# Mutating a minibinder against a Streptomyces DUF6879 protein

The starting design is a 75-residue minibinder with four helices and a short strand, modelled against a DUF6879 domain-containing protein from Streptomyces. The target sequence may be one domain of that protein.

Target: MREHDSWKLERNQDFDESGNPGYDAFRRGEWDEALSFAKAQEPALREAAARNRERGTVMRRVRIVEEPLSPYVQWELHFLRVRARSGSPVRVLTSDQVGRSESDGPLPELVSLGGQVLYHILYSDAGIAEGAVRFVDPPLIREWERFIAALFDAGEELDSYMERYAAHLPPPTA

Starting design: MTGFDLLLSRISEFSGDPKLRRKAFRELKKLMRSVRSEKEAKKEYRELIKKFPELDAKVIPAKEAFEEAKKIIES

In silico complex, binder last:
């Protein structure tokens, strides 16, 4: 049986990840500690990606960023680079690049898992997940997967984006 | 041109009646961009699903979605 890839569309420029040690270190202004936590996730991320590939599937993420980068996104991209280097691809698009898709408002936060389910995750203004809308209709899921895949194909590989720009920024001010 | 314009060109796979499919998807897109809470989503998606039952959508708590997603990823 063929496995089916999973997709994440991530648009918000800030999330409240209180309780995540790497996030908490970032919020305290402990930049080296925050980066150290991101690097420490590499073994678990490699193992998860290997399990996915054994099942014939890959998790792919489109990260939409606004420039100049918010403090949260500047921190998050370091963690996402570890994820991308560990076998779960991440590609970046700027808000300008998706502007035509955002004429009616910002793109939604979406997670599609193995073609089985699509979640629209609902976030408060404070960046806390307050609910989700779950879709299981295969044609609907496929249309959203095609949309996210098209963004992914147009996106820049995260490692490239980091090397030319984001990794060279000074530590963010919390 | 990618993004939502490309998505609209593919909506024929969504339901049997092309005009109904386009309308359903257009209304869905508006809601996905405007609702911000479980309470608001329950109200707005209930009305949408009455019009377009083929969407087969369900509003759930965030914790339930996370737990379900984890099981799917690990299966």

Binder residues K58 and I60 pair through their backbones with R134 and A132 on a target strand. Binder helices 1 and 2 cover a largely hydrophobic patch around target F135, L140 and W144. Helix 3 lies over target L122, V133 and F135, and helix 4 reaches target L113, V117 and Y119.

Every structure and binding effect described here is computed, not measured. Each trial mutates the working design, meaning the best binder so far.

## Trial 1: L28M

Binder L28, in helix 2, rests against target F135 and L140. Would you expect L28M to loosen the binder's hold on the target?

Result: No, the predicted hold is about the same, and the mutation is not kept. Methionine retains those contacts and also reaches target W144. One flexible hydrophobic side chain seems to serve about as well as the other.

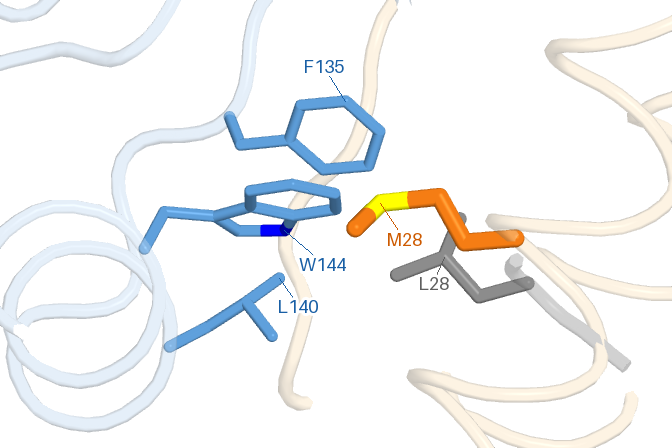
L28M beside target F135, L140 and W144, with the old side chain gray, the new one orange and target residues blue. Here and below, any dashes link polar atoms that lie close in one sampled model; the discussion ignores those that don't recur across predictions.

## Trial 2: K29R and A62K

Binder K29, in helix 2, has no lasting target contact, while A62, in helix 4, sits against target A129, E130 and G131. Is the K29R/A62K variant worse at binding than the working design?

Result: Yes, it is predicted to be worse and is dropped. R29 finds no steady partner either. K62 loses target G131 but gains a backbone hydrogen bond with E130. Lysine may fit poorly where alanine sat close, though either mutation could be responsible.

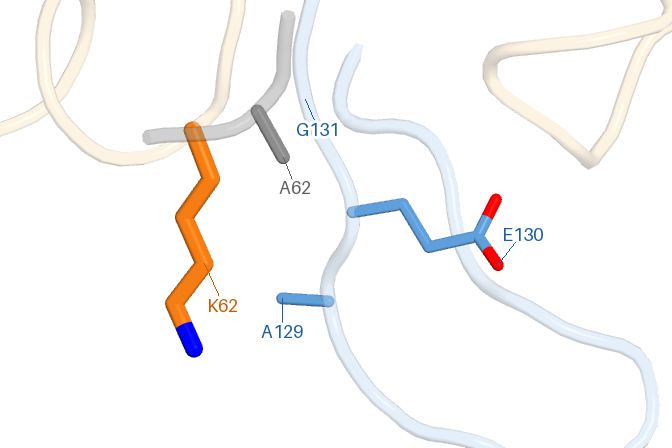
A62K beside target A129, E130 and G131.

## Trial 3: E13L

Binder E13, in helix 1, makes no steady contact with the target. True or false: relative to the working design, E13L would favor binding.

Result: False; predicted binding is essentially unaffected, and E13 stays. The leucine only grazes target D137, so it probably buries too little surface to matter.

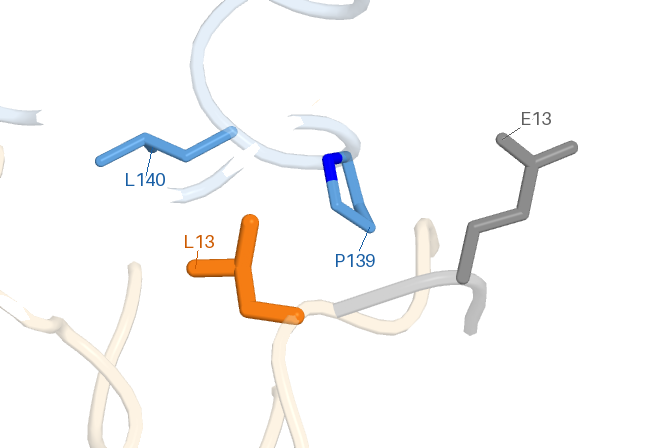
E13L near target P139 and L140, with the old binder laid onto the new pose.

## Trial 4: G3S

Binder G3, early in helix 1, lightly brushes target F147. Would you expect G3S to loosen the hold?

Result: Yes, the modelled hold loosens, so G3 stays. Serine has no steady target contact, and binder I60 loses touch with target R134. That loss also accompanies the neutral E13L, so the contacts do not explain this outcome.

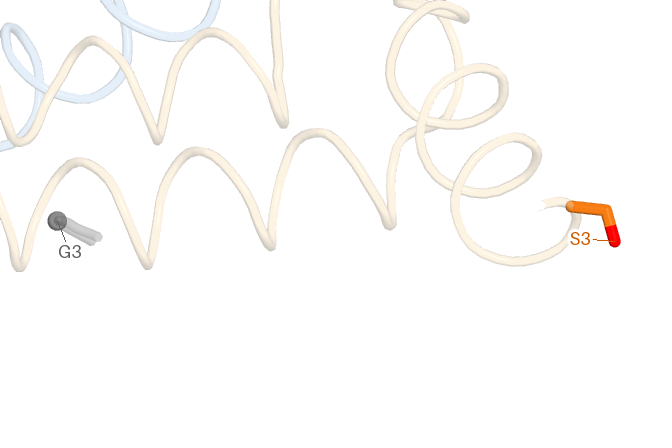
G3S, with the old binder laid onto the new pose and no target residue close enough to draw.

## Trial 5: L28M and S37T

Binder L28 lies against target F135 and L140, and S37, in the loop before helix 3, has no regular partner. Is the L28M/S37T variant worse at binding than the working design?

Result: Yes, its predicted binding is worse, and it is set aside. M28 keeps the leucine's contacts, while T37 skims target L122, Y123, D125 and E130. Since L28M alone is neutral, suspicion falls on the branched threonine or on the combination.

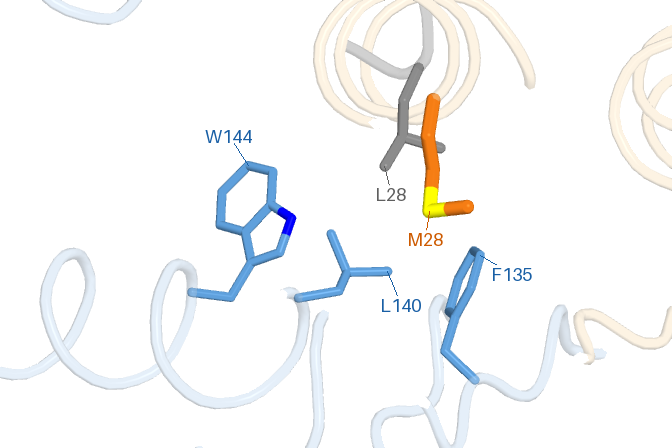
L28M beside target F135, L140 and W144.

## Trial 6: F4Y and D56H

Binder F4, in helix 1, leans on target L107 and W144, and D56, in the loop before the strand, meets target V136. True or false: F4Y with D56H would favor binding.

Result: False; the pair is predicted to disfavor binding and is not kept. Y4 only brushes target P106, P108 and W144, and H56 makes similarly faint contact from R134 to D137. Firm packing gives way at both sites, which may explain the decline.

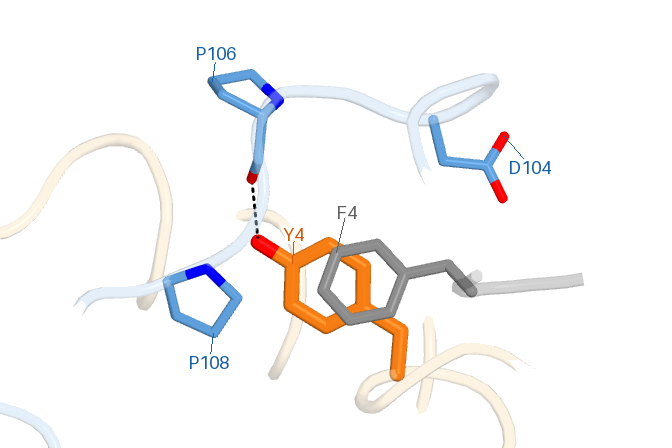
F4Y near target D104, P106 and P108, with the old binder laid onto the new pose.

## Trial 7: A57V

Binder A57, just before the strand, touches target F135. Would you expect A57V to loosen the hold?

Result: No, it tightens the predicted hold greatly, and this variant becomes the working design. Valine still meets F135. Helix 2 gains contacts too: binder F25 with target E143, K29 with W144, and K30 with D104. Valine's extra methyl groups probably fill space beside the aromatic ring, and its preference for an extended backbone may steady the adjoining strand.

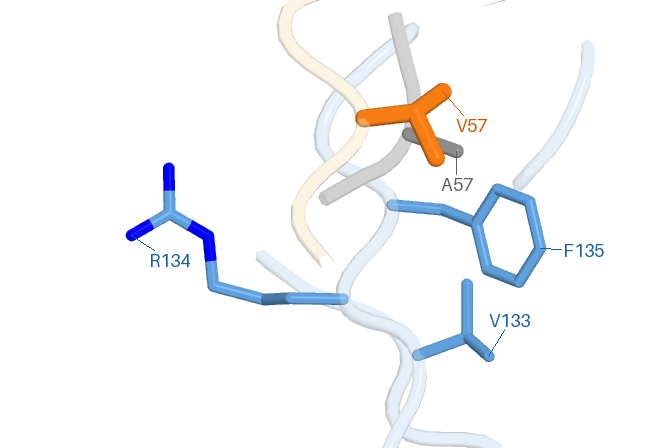
A57V beside target V133, R134 and F135.

## Trial 8: I60L and E74G

Binder I60 lies against target A132 and pairs with its backbone. E74, in helix 4, hydrogen-bonds through the backbone to target R55. Is the I60L/E74G variant worse at binding than the working design?

Result: No, it is predicted to be about equivalent, and neither mutation is kept. L60 preserves the pairing and adds target V133, while G74 hardly reaches R55. Both changes may be minor, or a gain and a loss may cancel.

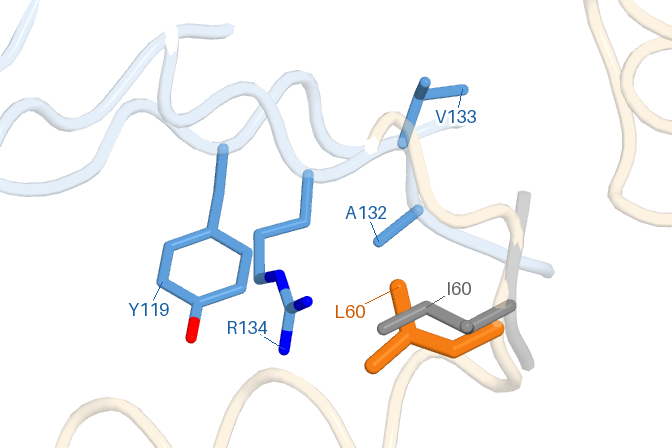
I60L beside target Y119, A132, V133 and R134.

## Trial 9: V35M and I60W

Binder V35, in the loop after helix 2, contacts target L122, and I60 pairs with target A132. True or false: V35M with I60W would favor binding.

Result: False; the pair is predicted to disfavor binding strongly and is discarded. The binder can no longer be placed reliably, so its contacts are uncertain. Tryptophan may be too bulky for the strand pairing, but V35M could also contribute.

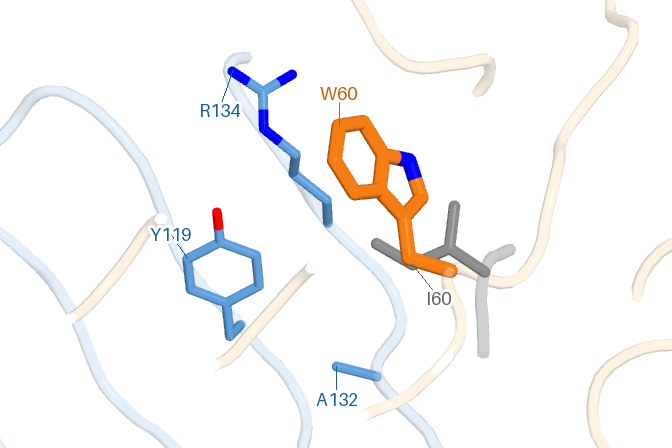
I60W near target Y119, A132 and R134.

## Trial 10: K29V and A65I

Binder K29 now rests on target W144, and A65, in helix 4, sits against target Y119. Would you expect K29V with A65I to loosen the hold?

Result: Yes, the computed hold loosens greatly, and both are dropped. V29 still touches W144, but I65 contacts target G131 in place of Y119, and binder A62 loses its backbone hydrogen bond with target E130. Isoleucine may push helix 4 out of position, although neither mutation is tested alone.

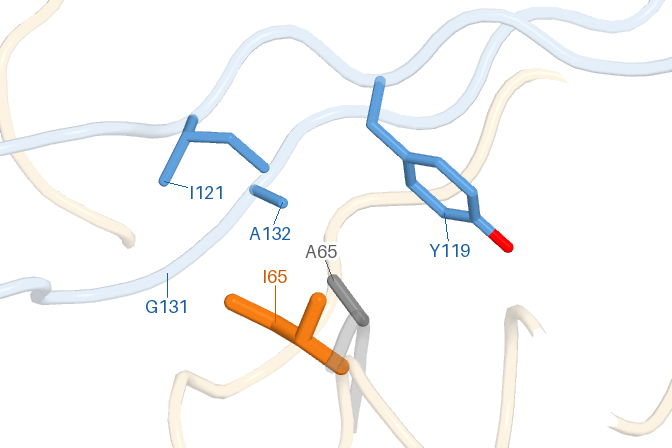
A65I near target Y119, I121, G131 and A132.

## Trial 11: Y45A

Binder Y45, in helix 3, lies across target V133 and F135. Is the Y45A variant worse at binding than the working design?

Result: Yes, it is predicted to be far worse, so Y45 stays. Alanine makes no steady target contact, the binder shifts, and its F25 leaves target L140, E143 and W144. Removing the ring probably leaves a gap in the middle of the interface.

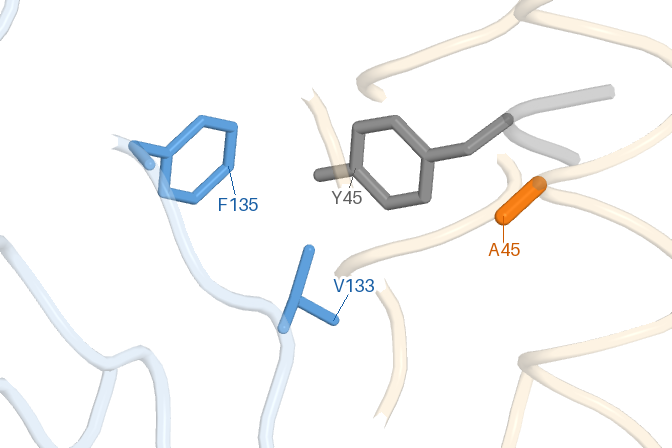
Y45A near target V133 and F135.

## Trial 12: L28Q

In the working design, binder L28 contacts target L140. True or false: L28Q would favor binding.

Result: False; it is predicted to disfavor binding and is not kept. Glutamine still meets L140, but binder F25 trades that residue for target F147. A polar amide likely suits this greasy patch less well than leucine or methionine does.

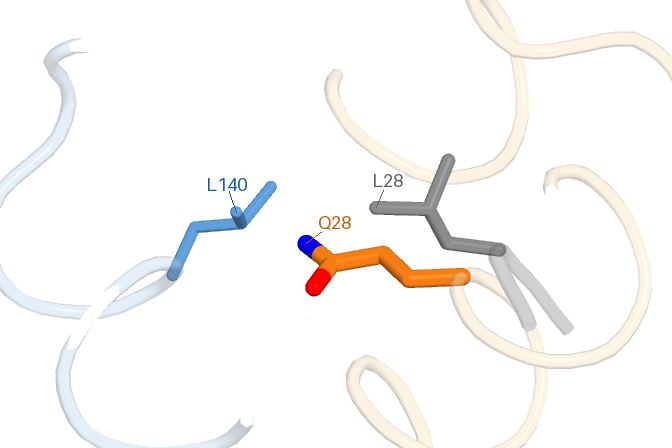
L28Q beside target L140.

## Trial 13: E38L and I60L

Binder E38, in helix 3, only skims target L122, E130 and G131, while I60 pairs with and lies against target A132. Would you expect E38L with I60L to loosen the hold?

Result: No, the predicted hold tightens, and this variant becomes the working design. L38 settles against target E130 and makes a backbone hydrogen bond to it. L60 keeps its pairing and now leans on target R134. Binder R21 gains a salt bridge with target D137, and F25 moves from target E143 and W144 toward D137 and P139. Removing a negative charge near E130 may help, but neither mutation can be credited alone.

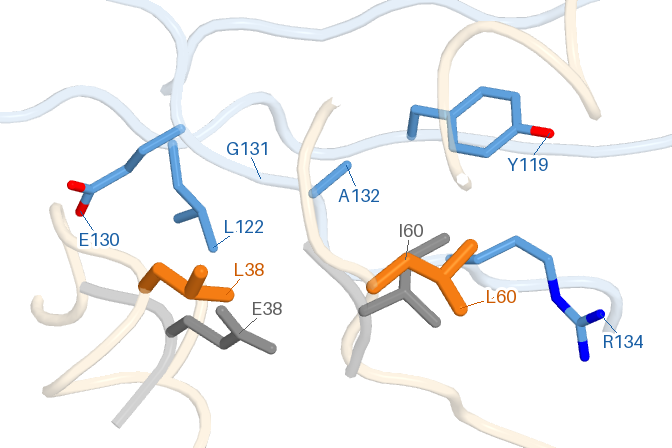
I60L and E38L among target Y119, L122, E130, G131, A132 and R134.

## Trial 14: M32I and S75E

Binder M32, in helix 2, contacts target F135 and W144, and the terminal S75 brushes target M1 and R55. Is the M32I/S75E variant worse at binding than the working design?

Result: No, its modelled binding is about equivalent, and the working design stands. I32 adds target P108 and L140, while E75 remains peripheral. Binder R36 loses its backbone bond with target Y123, so gains and losses may balance.

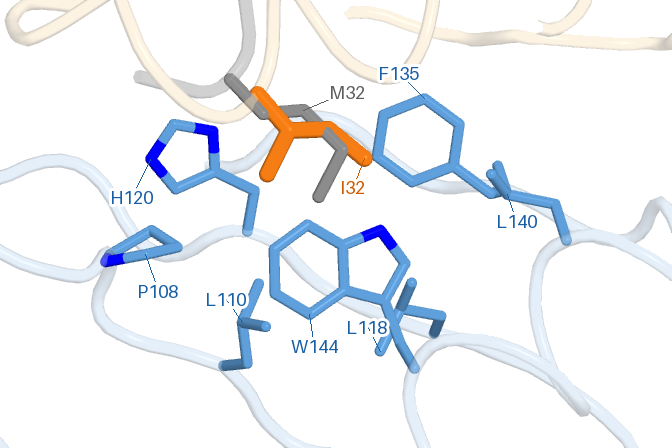
M32I among target residues including P108, F135, L140 and W144.

## Trial 15: S37F and L38H

Binder S37 grazes target L122, Y123 and E130, and L38 rests on E130 with a backbone hydrogen bond. True or false: S37F with L38H would favor binding.

Result: False; the pair is expected to disfavor binding and is dropped. F37 meets target S124 and D125. H38 touches target E130 and G131, with its backbone now bonded to Y123. The phenyl ring's polar neighbors may suit it poorly, though the new contacts offer no clear explanation.

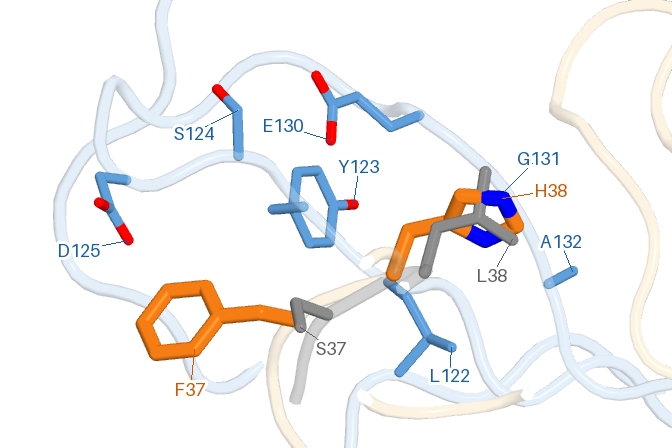
L38H and S37F near target Y123, S124, D125, E130 and G131.

## Trial 16: Y45S

Binder Y45 still covers target V133 and F135. Would you expect Y45S to loosen the hold?

Result: Yes, the predicted hold loosens greatly, and Y45 stays. Serine has no steady target contact, and binder K29 loses a salt bridge with target E143. Serine offers a hydroxyl yet fares badly, as alanine does, suggesting that tyrosine's large ring is what counts.

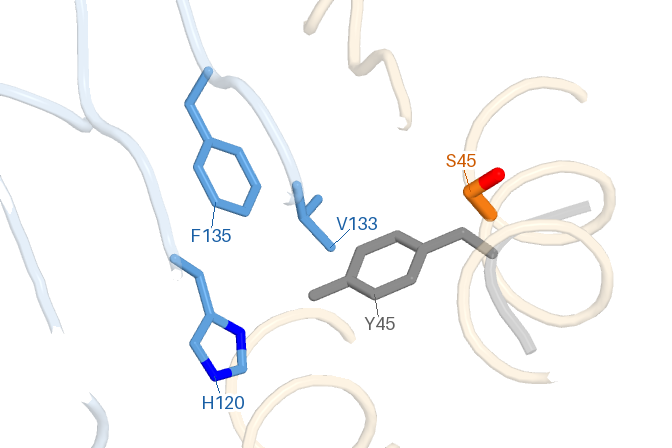
Y45S near target H120, V133 and F135.

## The final design

The best design comes from trial 13 and carries A57V, E38L and I60L. It is predicted to bind far better than the starting design, with a confidently modelled interface.

Final design: MTGFDLLLSRISEFSGDPKLRRKAFRELKKLMRSVRSLKEAKKEYRELIKKFPELDVKVLPAKEAFEEAKKIIES

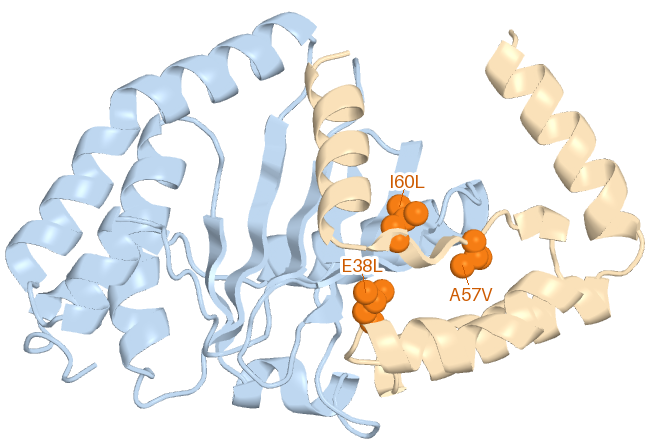
The whole final complex, with the target pale blue, the binder pale orange and the side chains that differ from the start as orange spheres.

## What does this target want from a binder?

The predictions favor hydrophobic cover over target V133, F135, L140 and W144. The clearest preferences are a large ring at binder position 45 and valine over alanine at 57. Binder F25 adds to this cover, with leucine or methionine at 28 and methionine or possibly isoleucine at 32.

The favored design also pairs its backbone at 58, 60 and 62 with target R134, A132 and E130. Leucines at binder 38 and 60 are favored together. Around this core, binder R10 and R21 form salt bridges with target D137, K29 with E143, and D56 and E68 with R134, though these are not tested individually.

The predictions argue against small side chains at binder 45, glutamine at 28 and serine at 3. More tentatively, because these changes come in pairs, they discourage added bulk at 37, 62 and 65, tryptophan at 60, and F4Y combined with D56H.